# Replacements in a minibinder against a DUF3990 protein

The target is a bacterial DUF3990 domain-containing protein.

Target sequence: MWLSLRTTLYHGTASEIQQVDVKLGRERKDFGKGFYMAVSKSQAIGMMHKKYRETIRRSKGKQDSAYAEKLYEITLNKDYMSRLNIKVFHTADLEWLDFVLMCREKGGMPHDYDMVVGPTADDDTAFCLKAYWDGLYGKVSSDAAKRILLNNLETENLGIQYYIGKQEVADQLIANIKAIEWR

Starting binder sequence: SAFSEEHQEELDDQVADLMDKVGAIRGTEIDADSITLEELEGITAGAEADGPPERMRRLLPIHLAIVRKALA

Co-folded model of the target and the binder:
Amino acid sequence: MWLSLRTTLYHGTASEIQQVDVKLGRERKDFGKGFYMAVSKSQAIGMMHKKYRETIRRSKGKQDSAYAEKLYEITLNKDYMSRLNIKVFHTADLEWLDFVLMCREKGGMPHDYDMVVGPTADDDTAFCLKAYWDGLYGKVSSDAAKRILLNNLETENLGIQYYIGKQEVADQLIANIKAIEWR
Amino acid sequence: SAFSEEHQEELDDQVADLMDKVGAIRGTEIDADSITLEELEGITAGAEADGPPERMRRLLPIHLAIVRKALA
Repeated sequence: MWLSLRTTLYHGTASEIQQVDVKLGRERKDFGKGFYMAVSKSQAIGMMHKKYRETIRRSKGKQDSAYAEKLYEITLNKDYMSRLNIKVFHTADLEWLDFVLMCREKGGMPHDYDMVVGPTADDDTAFCLKAYWDGLYGKVSSDAAKRILLNNLETENLGIQYYIGKQEVADQLIANIKAIEWR
Repeated sequence: SAFSEEHQEELDDQVADLMDKVGAIRGTEIDADSITLEELEGITAGAEADGPPERMRRLLPIHLAIVRKALA
């Protein structure tokens, strides 16, 4: 069974983007360090607001003209995408969870996929991960504890995101990046 | 532990977002030890007629314990 992948995606952020740089961002994210794009415009707007709040908190409220809520429409090169090694998670199941845990535990990009597509667990993720790794769901790494963690991540409300961790892939895959109105 | 400094920053952000919601309901400064399960349930219910989803109801005591510990 093949997956029909989208070529129009969205990225919400707290600063202006001139060019996608996969080396910016946190080391320990669901699919690895890199650039994330949302299928849903509304999800990207929500992430934009969240990133902006976090940025302002970490700057202790200091105003900086570089901080601004920005929404981007991303157009992918479909022909180039068809040649990529893509991992697709159709559902947030145990295979998906093991991948997410590996990426968050190891940091960086602990895999060699050109793109990863699937649910992301942004809401309540840190609470659930804290509880899981503290052993509140049972023995860490046990199937029982992972099934509780999976259930608590509330996968039915997760948005689908596209992840790129390789700069050469980002440079060739992204055909256009355009700021759009979000109000 | 696999719970890194980056994960702690993420947790701190989620706690801050939650405290903002509680503060908006109370209209006053928030002491983490004073937050009740009833308040968390009300926040997660929002405009939902049936209250929060069963998953969220199970999570609330765990989230509250984590919030109190993080803010202590």

All structures and outcomes here come from computation, not from experiment.

## Step 1: D13K

D13K is predicted to be strongly deleterious. In the starting binder, Asp13 on helix 1 forms salt bridges with target Arg26, Arg57 and Arg58. With lysine there, the binder cannot be placed reliably, probably because a positive charge now faces these arginines. The starting design remains the running best.

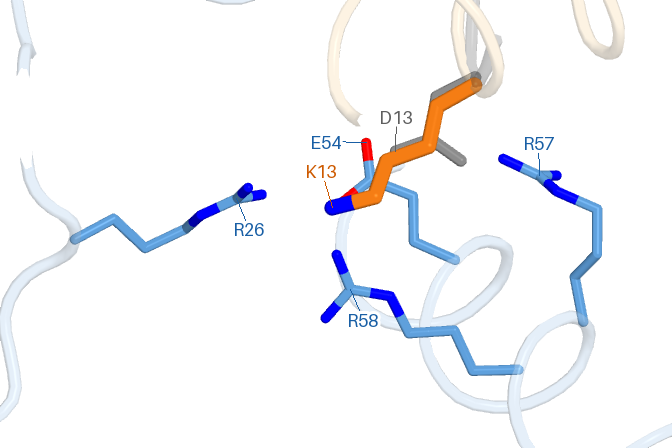
D13K beside target Arg26, Glu54, Arg57 and Arg58, with the old side chain gray, the new one orange and target residues blue. Only one of the repeated predictions is pictured each time, with dashes for its possible hydrogen bonds; some don't hold up in repeat predictions, and the text doesn't count them.

## Step 2: Q14E + L18F

Q14E + L18F is computed to be favorable and becomes the running best. On helix 1, Glu14 keeps glutamine's hydrogen bonds to the backbone of target Ala126 and Phe127 and adds one at Thr125, despite the like charge of nearby Asp124. Binder Phe18 rests against target Phe127, which leucine only grazed. Either replacement could account for the gain.

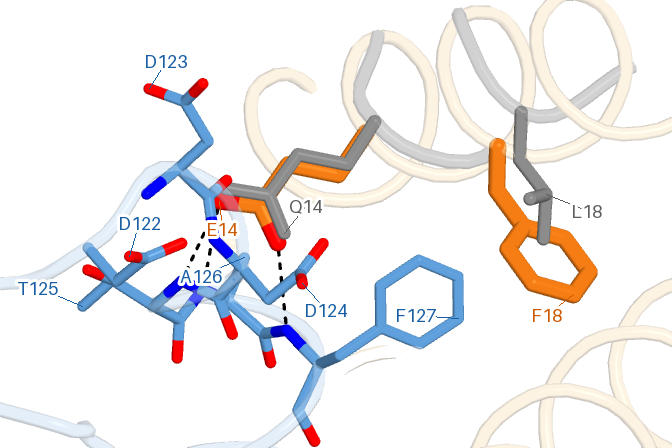
Q14E + L18F with target residues Asp122 through Phe127.

## Step 3: A2N + R58H

The prediction for A2N + R58H is neutral, so neither is kept. Binder Asn2 adds a hydrogen bond to target Glu105. On helix 3, position 58 trades a salt bridge with target Glu154 for a hydrogen bond to Asn152. These polar changes may cancel, or may each matter little.

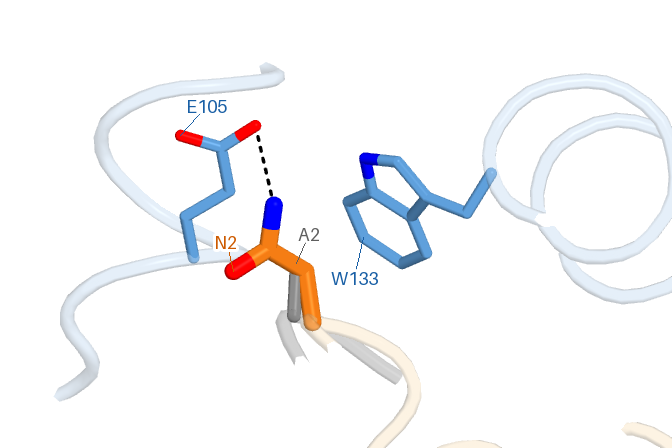
A2N with target Glu105 and Trp133.

## Step 4: D13V + E14L + K69Q

D13V + E14L + K69Q is computed to be highly unfavorable and is dropped. It removes the binder's charged partners for target Arg57, Arg58 and Asp134, along with Glu14's backbone-binding carboxylate. No dependable model of the complex emerges, and the three losses cannot be separated.

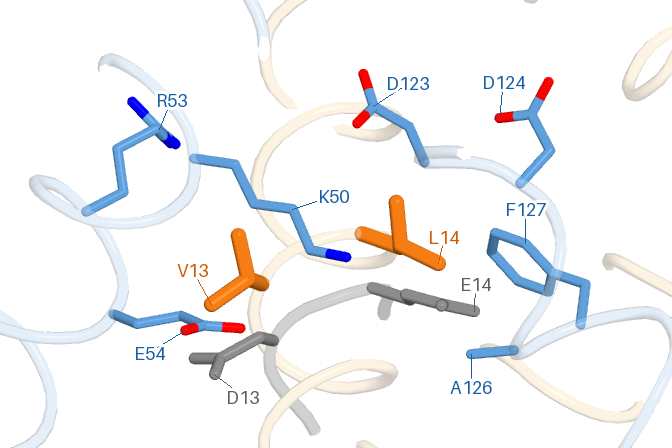
D13V + E14L near target Lys50, Arg53, Glu54, Asp124 and Phe127.

## Step 5: H7L + P61E + H63Y

With H7L + P61E + H63Y, the binder is predicted to bind much more tightly, and all three carry forward. On helix 1, His7 lay against target Arg28, Arg104 and Trp133; Leu7 instead meets Ala126, Leu129, Lys130 and Trp133. Binder Phe3 takes up contact with target Arg28, Arg104 and Glu105.

On helix 3, Tyr63 keeps contact with target Phe127 but leaves Asp124, while binder position 61 has no lasting contact before or after. Leucine's fit to a largely nonpolar patch is a plausible cause, though this step does not isolate it.

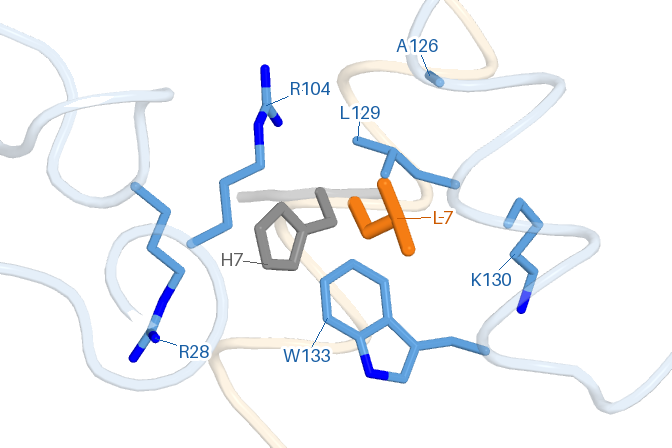
H7L among target Arg28, Arg104, Ala126, Leu129, Lys130 and Trp133.

## Step 6: E14F

E14F is predicted to be deleterious, so Glu14 stays. The ring still touches target Asp124, Ala126 and Phe127, but cannot reproduce the salt bridge to Lys50 or the hydrogen bonds to the Thr125 and Ala126 backbone. This site appears to need a hydrogen-bond acceptor more than bulk.

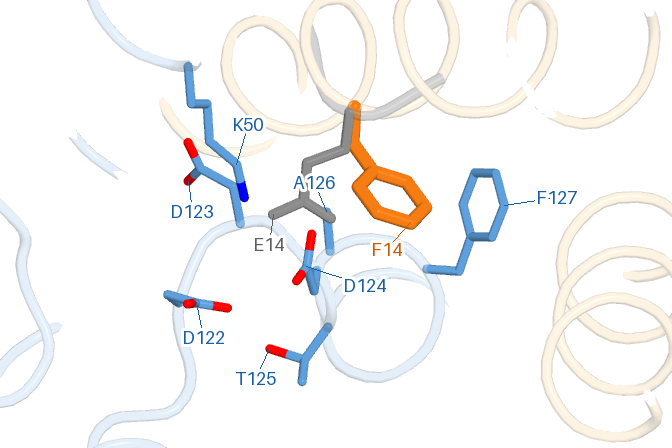
E14F with target Lys50 and Asp122 through Phe127.

## Step 7: E6N + D17L + L59E

E6N + D17L + L59E is predicted to bind far more weakly and is discarded. Binder Asn6 loses the salt bridge to target Arg28, and binder Leu17 loses those to target Arg53 and Arg57. On helix 3, Glu59 gives up leucine's contact with target Phe127 and sets a negative charge beside Asp124. Any of these may contribute.

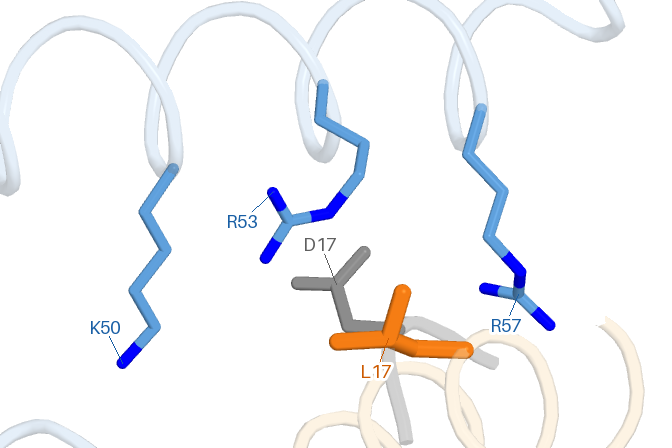
D17L with target Lys50, Arg53 and Arg57.

## Step 8: D17Y + K69Y

D17Y + K69Y is computed to be neutral, leaving the running best unchanged. Binder Tyr17 still touches target Arg53 but forms no salt bridges, and binder Tyr69 meets target Asp134 and Leu136 as lysine did. The charge at position 17 seems dispensable here, perhaps because binder Asp33 now pairs with target Arg57.

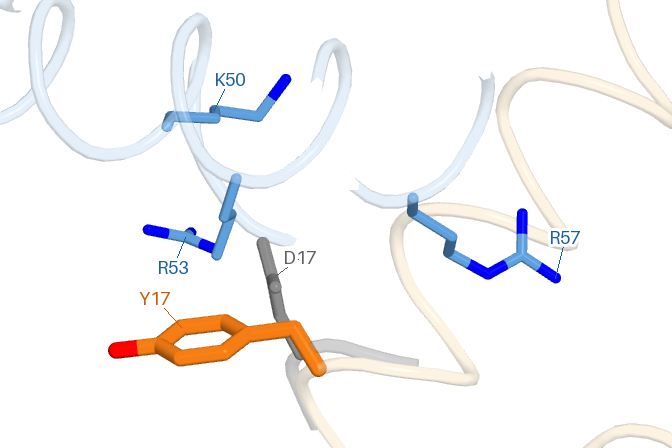
D17Y with target Lys50, Arg53 and Arg57.

## Step 9: P52I

P52I is predicted to be beneficial and joins the running best. Neither proline nor isoleucine at this binder loop position touches the target consistently, and binder Arg58 loses a hydrogen bond to target Asn152. The contacts do not explain the gain.

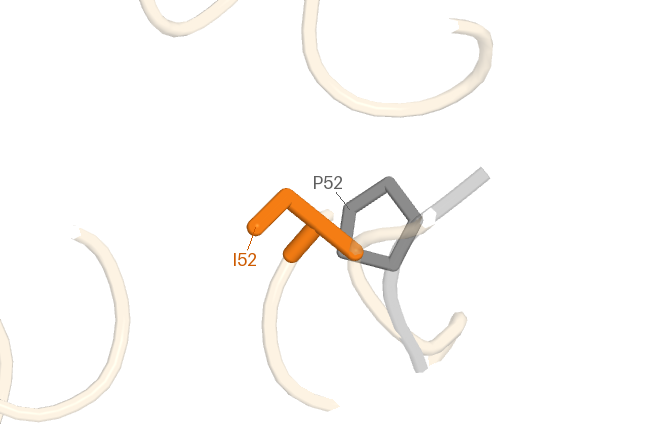
P52I, with no target residue near enough to draw.

## Step 10: L11Y + E14Q + I25V

Weaker binding is predicted for L11Y + E14Q + I25V, which is set aside. Binder Gln14 still bonds to the target backbone but loses the salt bridge to target Lys50. Binder Tyr11 loses leucine's contact with target Ala126. Position 25 of the binder stays off the interface, making the other two replacements likelier causes.

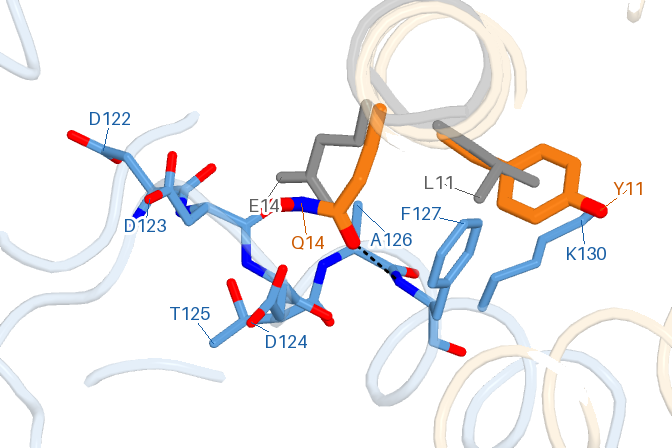
L11Y + E14Q with target Asp122 through Phe127 and Lys130.

## Step 11: D13N + R55E

D13N + R55E is predicted to be neutral and is not kept. Binder Asn13 replaces salt bridges to target Arg57 and Arg58 with a hydrogen bond to Arg57. On helix 3, Glu55 loses arginine's contacts with target Asn152 and Glu154. An uncharged polar residue may therefore suffice at binder position 13, and Arg55 appears nonessential.

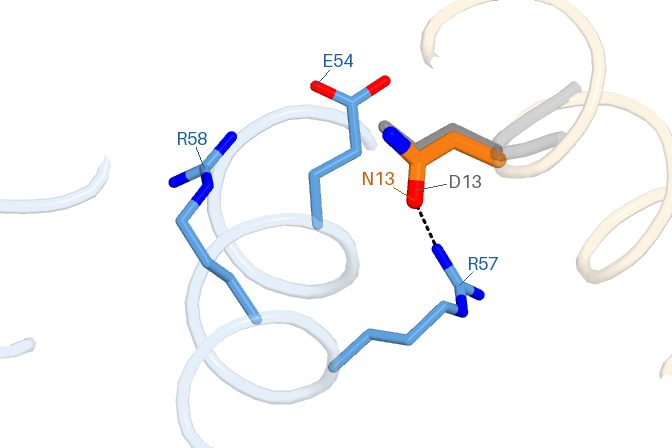
D13N with target Glu54, Arg57 and Arg58.

## Step 12: V15I + I62V

V15I + I62V is computed to be unfavorable, and the running best stands. Both binder positions still touch target Phe127, from helices 1 and 3. However, binder Ile66 loses target Phe127 and Ala131, and binder Glu14 loses target Lys50. Small changes in volume may disturb how the helices sit around the ring.

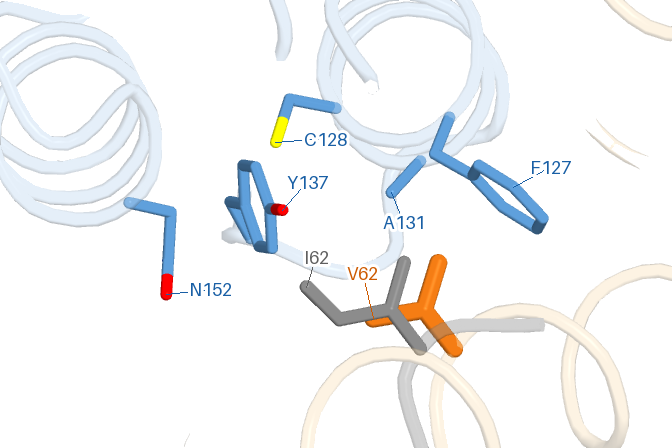
I62V near target Phe127, Cys128, Ala131, Tyr137 and Asn152.

## Step 13: F3E + D17W + R55F

The F3E + D17W + R55F variant is predicted to bind more weakly and is dropped. Binder Glu3 lacks phenylalanine's contacts with target Arg104 and Trp133, while binder positions 17 and 55 lose their salt bridges. Losing those bridges was tolerated in steps 8 and 11, which points tentatively to the missing Phe3 ring.

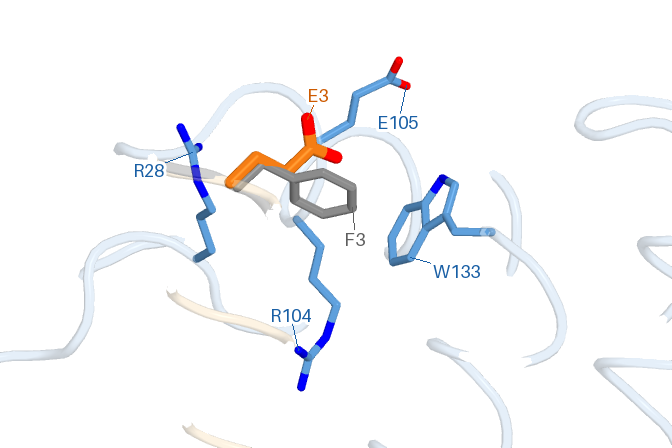
F3E with target Arg28, Arg104, Glu105 and Trp133.

## Step 14: L11F + D17R + A65R

L11F + D17R + A65R is predicted to be deleterious and goes no further. Binder Arg17 pairs with target Asp123 and Asp124, and binder Arg65 reaches the backbone of target Leu136. Meanwhile, binder Phe11 leaves target Ala126, and binder Glu14 loses its hydrogen bonds to the target backbone. These losses may outweigh the new polar contacts.

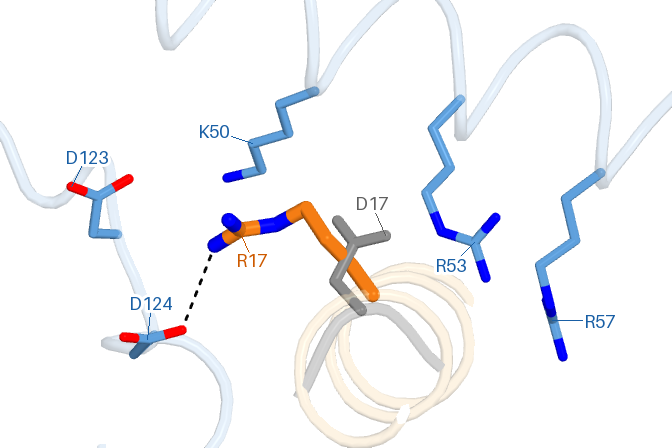
D17R among target Lys50, Arg53, Arg57, Asp123 and Asp124.

## Step 15: D13E + L59F + I66R

A strongly unfavorable effect is computed for D13E + L59F + I66R, so none is retained. The longer binder Glu13 keeps target Arg58 but loses Arg57, while binder Phe59 keeps leucine's partners. Binder Arg66 brings a charge against nonpolar target Phe127 and Ala131, and binder Glu14 and Phe18 stop packing against that ring. Disruption around target Phe127 is one plausible explanation.

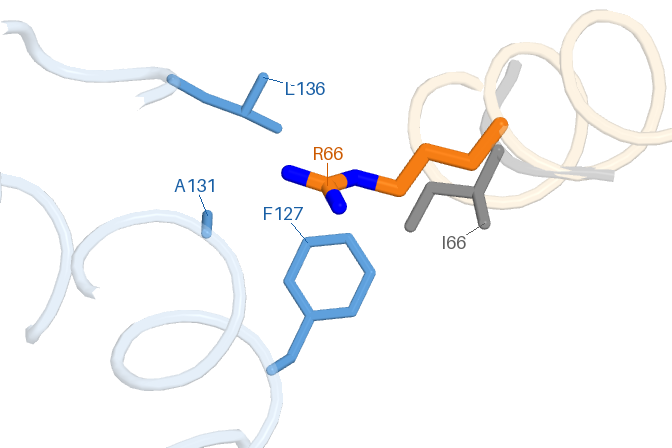
I66R near target Phe127, Ala131 and Leu136, with the old binder overlaid on the new pose.

## Step 16: L7Q + E9G

L7Q + E9G is predicted to be highly deleterious and is discarded. Binder Gln7 leaves leucine's nonpolar patch to hydrogen-bond with target Arg28 and the Arg104 backbone, and binder Phe3 moves off those residues. This roughly reverses the rearrangement of step 5, supporting a role for Leu7. Binder position 9 only brushes target Arg58 either way, though glycine could also destabilize helix 1.

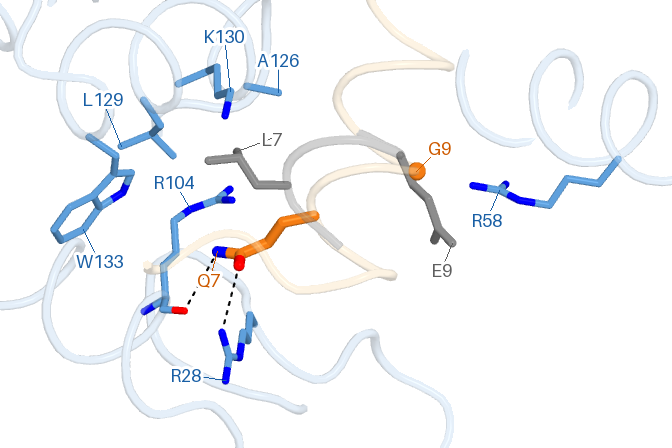
L7Q + E9G with target Arg28, Arg58, Arg104, Leu129 and Trp133.

## Step 17: F3A + L11Y

F3A + L11Y is computed to be unfavorable and is not carried forward. Binder Ala3 reaches only target Arg28, losing Arg104, Glu105 and Trp133. Binder Tyr11 keeps leucine's partners this time. The lost ring is a likely cost, but tyrosine may contribute, since it also appeared in unfavorable step 10.

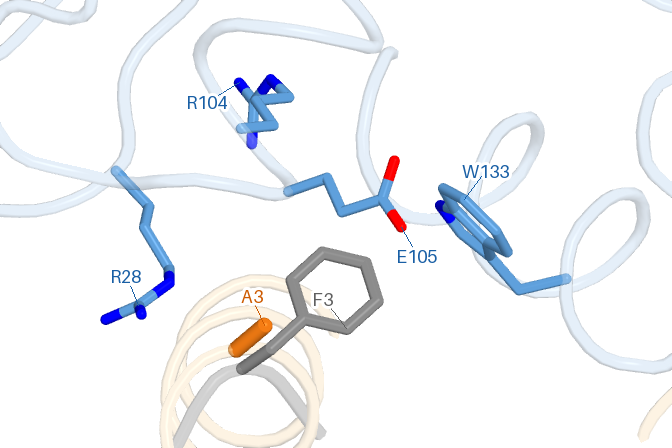
F3A with target Arg28, Arg104, Glu105 and Trp133.

## Final design: H7L + Q14E + L18F + P52I + P61E + H63Y

The overall best combines steps 2, 5 and 9. Its interface is modelled with confidence, and it is predicted to bind much more tightly than the starting design.

Final binder sequence: SAFSEELQEELDDEVADFMDKVGAIRGTEIDADSITLEELEGITAGAEADGIPERMRRLLEIYLAIVRKALA

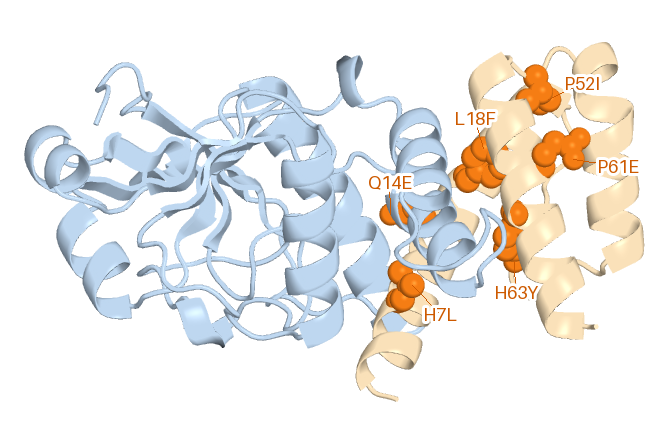
The final complex, with the target pale blue, the binder pale orange and the replaced side chains as orange spheres.

## What the target wants from a binder

The predictions favor nonpolar side chains over two neighboring target patches. Near target Trp133, they favor leucine at binder position 7 and an aromatic ring at position 3. Around target Phe127, they favor the binder cluster of Leu11, Val15, Phe18, Leu59, Ile62, Tyr63 and Ile66. Variants that added charge to this cluster or resized its members fared worse, although each carried several replacements.

Among the binder's polar positions, the predictions favor glutamate at 14, where it can engage both the target backbone and target Lys50. Position 13 suits a short polar residue, aspartate or possibly asparagine, facing target Arg57. The salt bridges of binder Asp17 and Arg55 seem more expendable.

The clearest things to avoid in the binder, according to these predictions, are a positive charge at 13, a nonpolar residue at 14, a polar residue at 7 and loss of the ring at 3.